# A nanobody against a bacterial phosphatase-like domain

The surface this nanobody covers is mostly loop, with a few helical residues alongside. It comprises an acidic stretch, a nonpolar patch of phenylalanine, proline and small residues, and a segment bearing arginines. The target is the phosphatase-like domain of a beta-lactamase hydrolase-like protein from Alphaproteobacteria.

Target sequence: MDIRQIVEGFAAAPQLAPAEMAEAAAMGFRTILCNRPDGEQPGQPDAAEMEAAARAAGMEFRYLPVFPGAFPGDLIAGMQDALAECDTPILAYCRSGTRSTMLWALAEADKRPVGEIVEAGNRGGYDLQSLVPFLTARS

Starting nanobody sequence: QLQLVESGGGLVQAGGSLRLSCTASGSTLMMGWFRQGPGKEREFVAVIATTGSITYYVDSVKGRFTISRDNAKNTLYLQMNSLKSEDTAVYYCAADDEETDQLDYWGKGTRVTVSS

Predicted structure:
């Protein structure tokens, strides 16, 4: 698994496999957050398959799909709810981890300075510079 | 560098139809349409996955607009039916190239004007 630590309690990753859910649980993750819409690419594990594997490994699972370039207010609010409600540490994934990290950033913009958010993304290897105007507007 | 060129914009009466096209200079993954109306911020319109099997639309265009793609031609389409004055905007094509999982490439836009 290619785990990208963003902040304490939240990490992002590229697409995970059902077989990797036991390993994620052994690493101490309590929640899997799927940000990848079903059907994006051939051979992509469905969210239902990932959920079954995550729950079999003793973790919570949330499906909160993010379409590229589409961050409606109810999606951001849903992410804020997941961050507040789910057991930590959370491991979120999409295709590359970028959309998971971007949604996290938008959900945290009212709680953290924009510079801290961008630096957290950089630690995980995610460039959030294009998001800065949107983060600033929400901060 | 991936280049995107939109076409098909124009003047149309309310209730009419237009078909927008966007030709990419190479292969893409996710592609989408965005628009910016007079005095408004740019907004999401529709997105389509590489396979064409998944699409997502902003609520205001559902049932009226259809996004599609022809991967053999590297071309994205937006069929716009039942056009309304609030659809007046510059329409932008955007694309994802695999490396960043972001819509990093944008066209220059094509203007759609819907008259009453």
């Amino acid at each position: 698994m290619d785990i990208r630590q963003i902040v304490e309690g939240f990490a992002a990753a590229p697409q995970l496999a059902p077989a990797e859910m036991a390993e994620a649980a052994a690493m101490g993750f309590r929640t899997i957050l799927c940000n990848r819409p079903d059907g994006e690419q051939p051979g992509q594990p469905d969210a239902a398959e990932m959920e079954a594997a995550a729950r079999a490994a003793g973790m919570e699972f949330r499906y909160l799909p993010v379409f590229p370039g589409a961050f409606p207010g109810d999606l951001i609010a849903g992410m804020q709810d997941a961050l507040a409600e789910c057991d930590t540490p959370i491991l979120a994934y999409c295709r590359s981890g970028t959309r998971s990290t971007m949604l996290w950033a938008l959900a945290e913009a009212d709680k953290r300075p924009v510079g801290e958010i961008v630096e957290a993304g950089n630690r995980g290897g995610y460039d959030l510079q294009s998001l800065v105007p949107f983060l600033t507007a929400r901060s | 560098q991936l280049q995107l060129v939109e076409s098909g914009g124009g003047l149309v009466q309310a209730g009419g139809s237009l078909r927008l096209s966007c030709t990419a200079s190479g292969s893409t993954l996710m592609m989408g349409w965005f628009r910016q109306g007079p005095g408004k911020e740019r907004e999401f319109v529709a997105v389509i996955a590489t396979t064409g099997s998944i699409t997502y639309y902003v609520d205001s265009v559902k049932g009226r607009f259809t996004i599609s793609r022809d991967n053999a031609k590297n071309t994205l389409y937006l069929q716009m039916n039942s056009l309304k004055s609030e659809d007046t905007a510059v329409y932008y094509c955007a694309a994802d190239d695999e490396e960043t999982d972001q819509l990093d490439y944008w066209g220059k836009g094509t203007r759609v004007t819907v008259s009453s």

All structures and binding effects here are computed, with nothing measured. Numbering runs sequentially along each chain and follows no antibody scheme. Each mutant carries one swap in the binder and is compared with the running best from which it is made.

## CDR3 and the arginine segment

p.Asp101Arg in the binder is expected to lower affinity for the target. Asp101, in CDR3, forms salt bridges with target Arg95 and Arg99 and hydrogen bonds to the side chain and backbone of target Ser96. The mutant cannot be placed reliably on the target, but a positive charge facing those arginines is a likely source of repulsion. The starting design remains the running best.

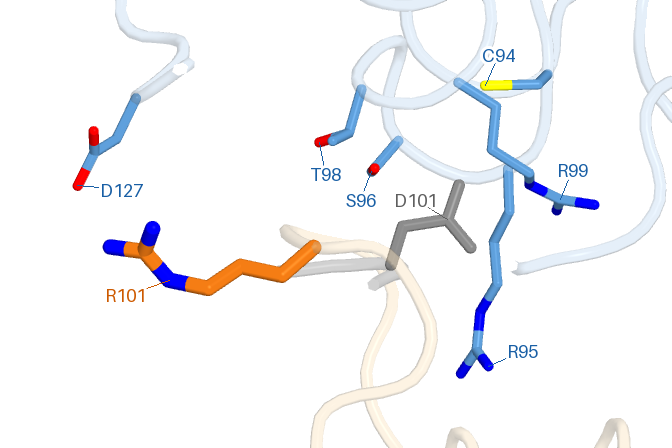
The p.Asp101Arg site with target Arg95, Ser96 and Arg99, showing the old side chain in gray, the new one in orange and target residues in blue. Dashes in these pictures mark polar contacts in a single prediction; the text counts only contacts that most of the models share.

## CDR2 and the acidic loop

As a result of p.Thr50Glu, predicted affinity toward the target is gained. Thr50, in CDR2, only grazes target Glu40, and the glutamate brushes Glu40, Gln41 and Pro42 just as lightly. Such marginal contacts do not explain the gain, particularly with a like charge nearby. The swap is carried forward.

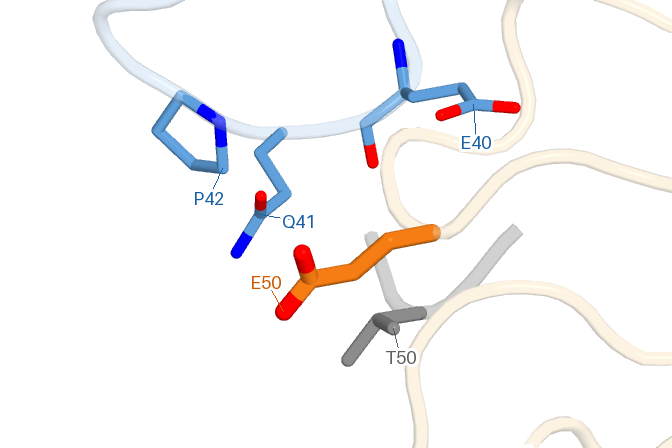
The p.Thr50Glu site beside target Glu40, Gln41 and Pro42.

Setting p.Ile54Ala against the running best gives a large advantage in modelled binding to the mutant. Binder Ile54 rests against target Asp38 and Phe67, whereas alanine sits against Gly39, and binder Thr51 picks up a contact with target Gln41. My reading is that the smaller side chain lets CDR2 settle more closely onto the acidic loop. Ala54 joins Glu50 in the running best.

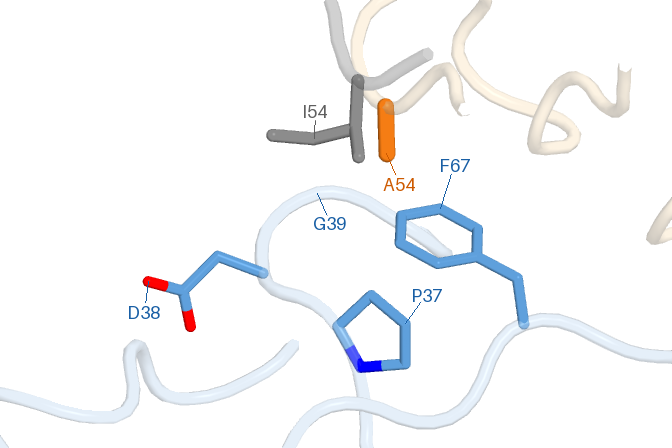
The p.Ile54Ala site with target Asp38, Gly39 and Phe67.

## CDR3 across the nonpolar patch and the arginines

When p.Leu103Gly is applied, predicted binding weakens sharply. Binder Leu103 lies against target Pro68, a natural pairing of an aliphatic side chain with a nonpolar ring. Glycine has no side chain to cover that ring, which may be why the mutant has no dependable binding mode. Leucine stays.

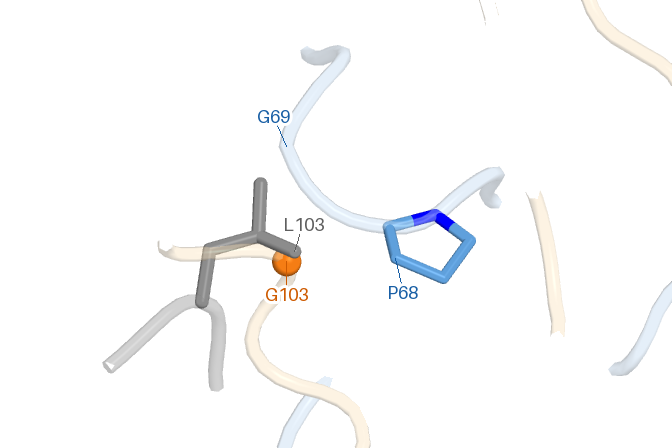
The p.Leu103Gly site with target Pro68 and Gly69.

p.Asp101Gln is expected to lower affinity greatly. Glutamine can still make hydrogen bonds, but it is longer than aspartate and lacks the charge that pairs with target Arg95 and Arg99. No trustworthy complex emerges, so blaming those differences is an inference. The swap is dropped.

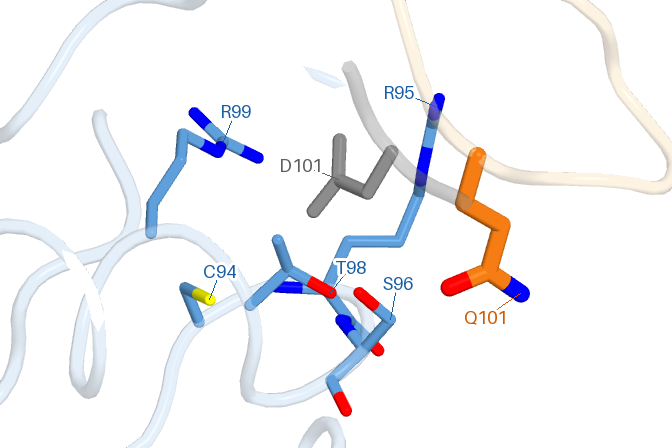
The p.Asp101Gln site with target Arg95, Ser96 and Arg99.

As a result of p.Leu103Thr, much of the predicted affinity is lost. Leucine's contact with target Pro68 gives way to an uncertain placement of the binder. Threonine is shorter, partly polar and branched near the backbone, so it probably covers the proline poorly. The running best is unchanged.

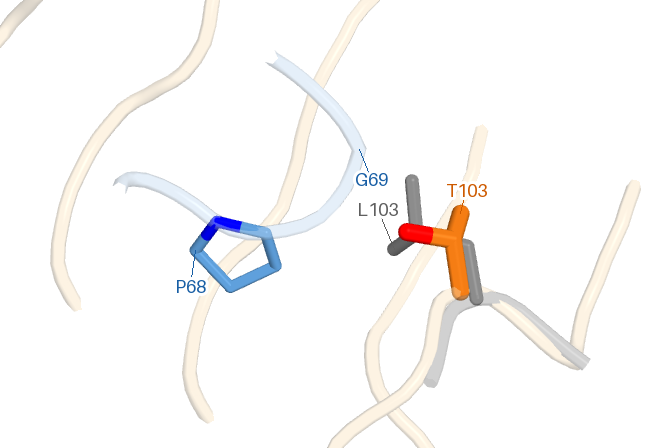
The p.Leu103Thr site beside target Pro68 and Gly69.

Between p.Asp96Leu and the running best, the advantage in computed binding goes to the running best. Binder Asp96, at the start of CDR3, forms a salt bridge with target Arg95. Leucine leans on target Pro68 instead, and the backbone hydrogen bond from binder Thr100 to target Thr98 disappears. The new nonpolar contact apparently does not repay the polar ones it displaces.

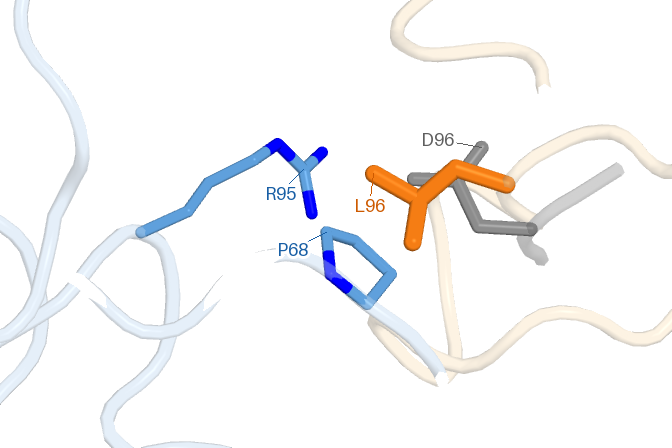
The p.Asp96Leu site with target Pro68 and Arg95.

With p.Asp101Trp applied, the hold on the target is predicted to weaken severely. A bulky, uncharged indole replaces the small carboxylate that engages target Arg95, Ser96 and Arg99. Crowding and lost charge pairing are both plausible, though the mutant's position is too uncertain to tell. Aspartate is kept.

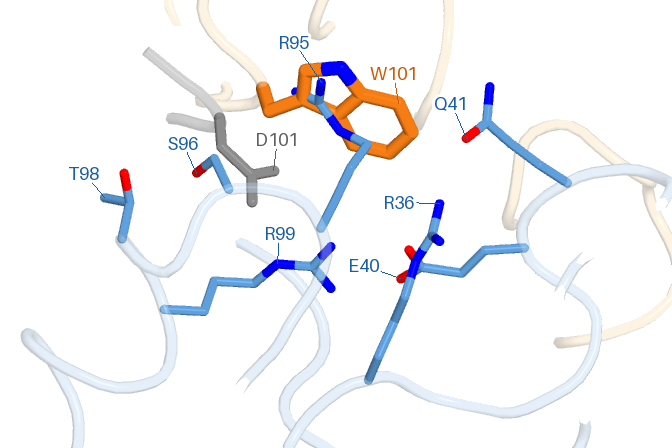
The p.Asp101Trp mutant laid onto the earlier design's pose, with target Arg36, Glu40, Arg95, Ser96 and Arg99.

p.Asp101Glu in the binder is expected to lower affinity by a wide margin. Glutamate keeps the salt bridges to target Arg95 and Arg99 and the hydrogen bond to Ser96, and it also bonds to the backbone of Arg95 and Ser96. However, its extra methylene brings the charge close to target Glu40, and binder Gln102 loses its contact with target Thr98.

Elsewhere, binder Met30 gains a contact with target Phe67, and binder Glu50 makes a backbone-to-backbone hydrogen bond with target Glu40. Repulsion and a poorer fit of the loop may outweigh these additions, so new contacts alone are a poor guide. The swap is not retained.

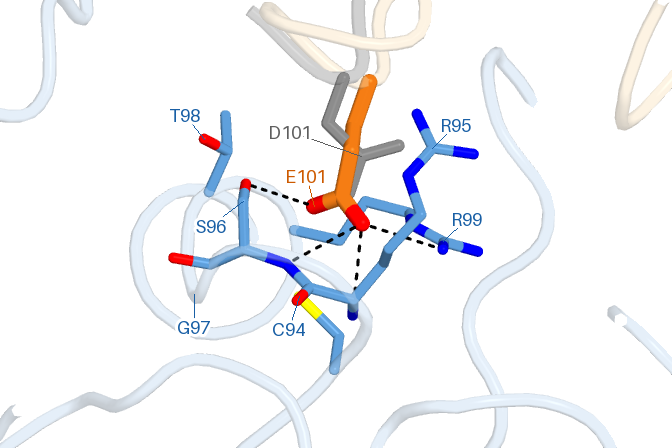
The p.Asp101Glu site with target Arg95, Ser96, Thr98 and Arg99.

As a result of p.Asp101Gly, a great deal of modelled affinity is lost. Glycine only skims target Arg95, Ser96 and Arg99. Binder Ala49, Thr51 and Gln102 also lose their links to target Glu40, Pro42 and Ser130, respectively. Binder Ala54 now reaches target Phe67, and binder Thr100 gains a backbone hydrogen bond to target Ser96, but these seem a poor substitute for the carboxylate. The running best stands.

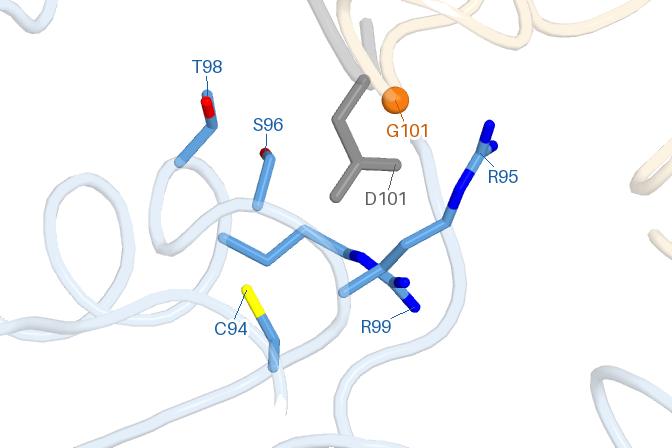
The p.Asp101Gly site with target Arg95, Ser96 and Arg99.

## CDR2 beside target Gly39

Comparing p.Ser53Arg with the running best, predicted binding favors the mutant. Binder Ser53 makes a hydrogen bond to the backbone of target Gly39, while arginine makes only glancing contact there. The direct contacts therefore do not account for the gain, although longer-range attraction to target Asp38 and Glu40 might. Arg53 is carried forward with Glu50 and Ala54.

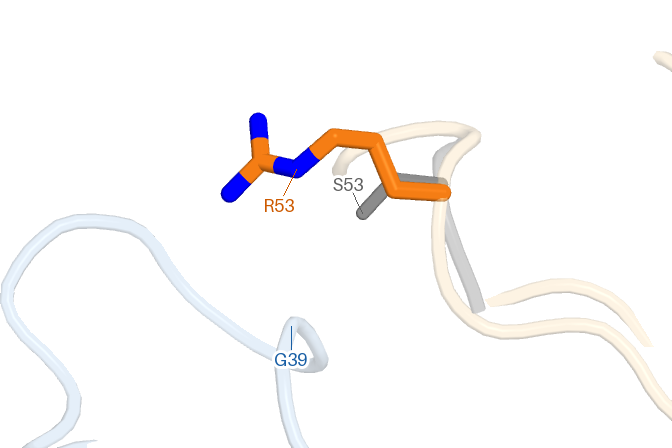
The p.Ser53Arg site beside target Gly39.

## The middle and end of CDR3

When p.Asp101Gln is applied with Arg53 present, binding is expected to weaken greatly. This time the complex can be read: glutamine still lies against target Arg95 and Ser96, but the salt bridges and the hydrogen bond to Ser96 are gone. Binder Phe44 also comes away from target Gly69. Simply occupying the site appears insufficient, and aspartate stays.

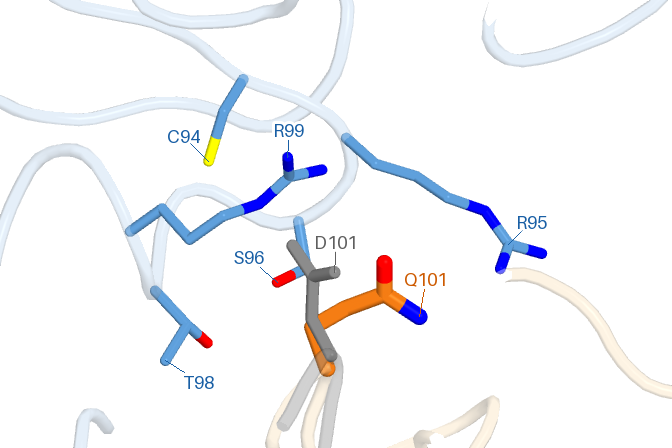
The p.Asp101Gln site near target Arg95, Ser96 and Arg99.

p.Leu103Met is expected to leave affinity for the target essentially intact. Methionine covers target Pro68 as leucine does, although binder Phe44 loses touch with target Gly69. Taken with the glycine and threonine mutants, this suggests that the position needs a nonpolar side chain of sufficient reach. With no clear gain, leucine is retained.

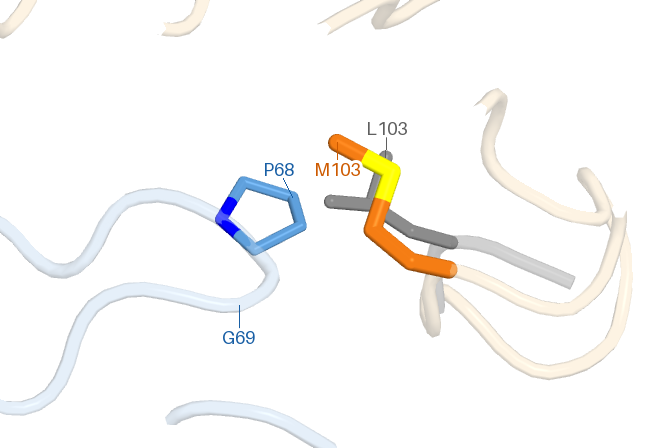
The p.Leu103Met site with target Pro68 and Gly69.

As a result of p.Asp104Gly, computed affinity is lost. Neither residue at this position, near the end of CDR3, touches the target consistently. Binder Met30 and Ala54 gain contact with target Phe67, while binder Phe44 and Gln102 lose their packing against target Gly69 and Thr98, respectively. The effect looks indirect, perhaps through a more flexible CDR3, and the swap is dropped.

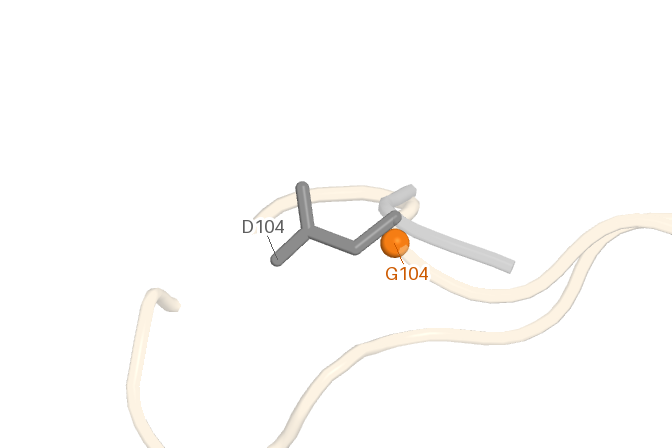
The p.Asp104Gly site, with no target residue close enough to be drawn.

Weighing p.Asp101Ser against the running best gives the running best a large advantage in predicted binding. Serine makes hydrogen bonds to target Arg95 and Ser96 but cannot form salt bridges. Binder Glu50 gains hydrogen bonds to target Gln41 and the Glu40 backbone, while binder Leu29 loses contact with Gln41. Hydrogen bonding without the charge seems inadequate at position 101, so aspartate remains.

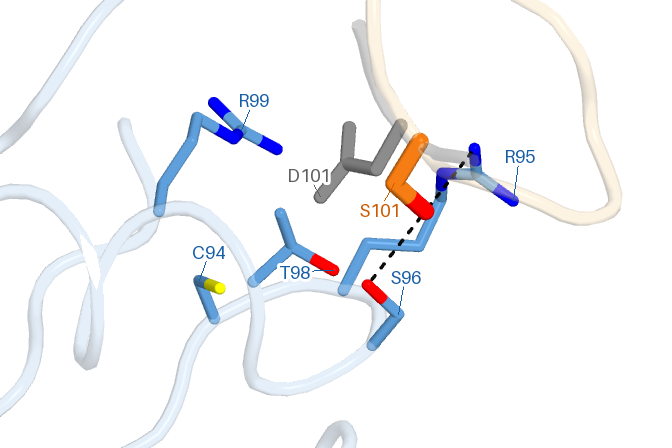
The p.Asp101Ser site with target Arg95, Ser96 and Arg99.

## The whole interface

The best design overall combines p.Thr50Glu, p.Ser53Arg and p.Ile54Ala, all in CDR2. Its interface is modelled with confidence, and it is predicted to bind far better than the start.

Final sequence: QLQLVESGGGLVQAGGSLRLSCTASGSTLMMGWFRQGPGKEREFVAVIAETGRATYYVDSVKGRFTISRDNAKNTLYLQMNSLKSEDTAVYYCAADDEETDQLDYWGKGTRVTVSS

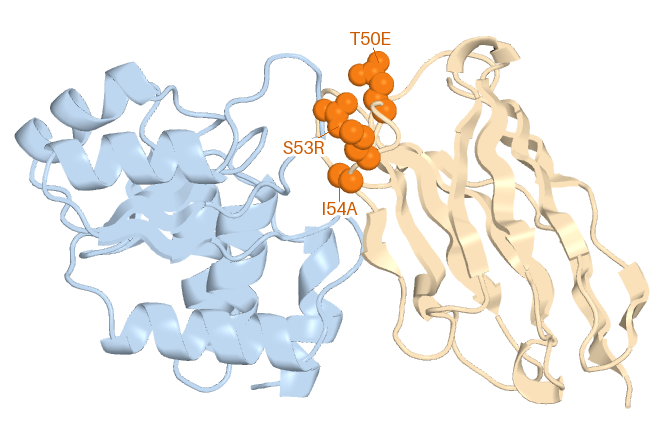
The final complex, with the target in pale blue, the binder in pale orange and the side chains that differ from the start as orange spheres.

Above all, the predictions favor a short, negatively charged side chain at binder position 101, facing target Arg95, Ser96 and Arg99. Aspartate outperforms every replacement tried, including glutamate. They also favor binder Asp96 over leucine beside target Arg95, and leucine or methionine at binder position 103 against target Pro68. Binder Met30, Phe34, Phe44, Val47 and Tyr56 also cover the target's Phe67 to Ala70 patch, though no swap tests them.

In CDR2, the strongest preference is for a small residue, alanine, at position 54, with Glu50 and Arg53 favored for less certain reasons. The changes to avoid are neutralizing, reversing or lengthening the acid at 101, putting a short or polar residue at 103, and introducing glycine at 104.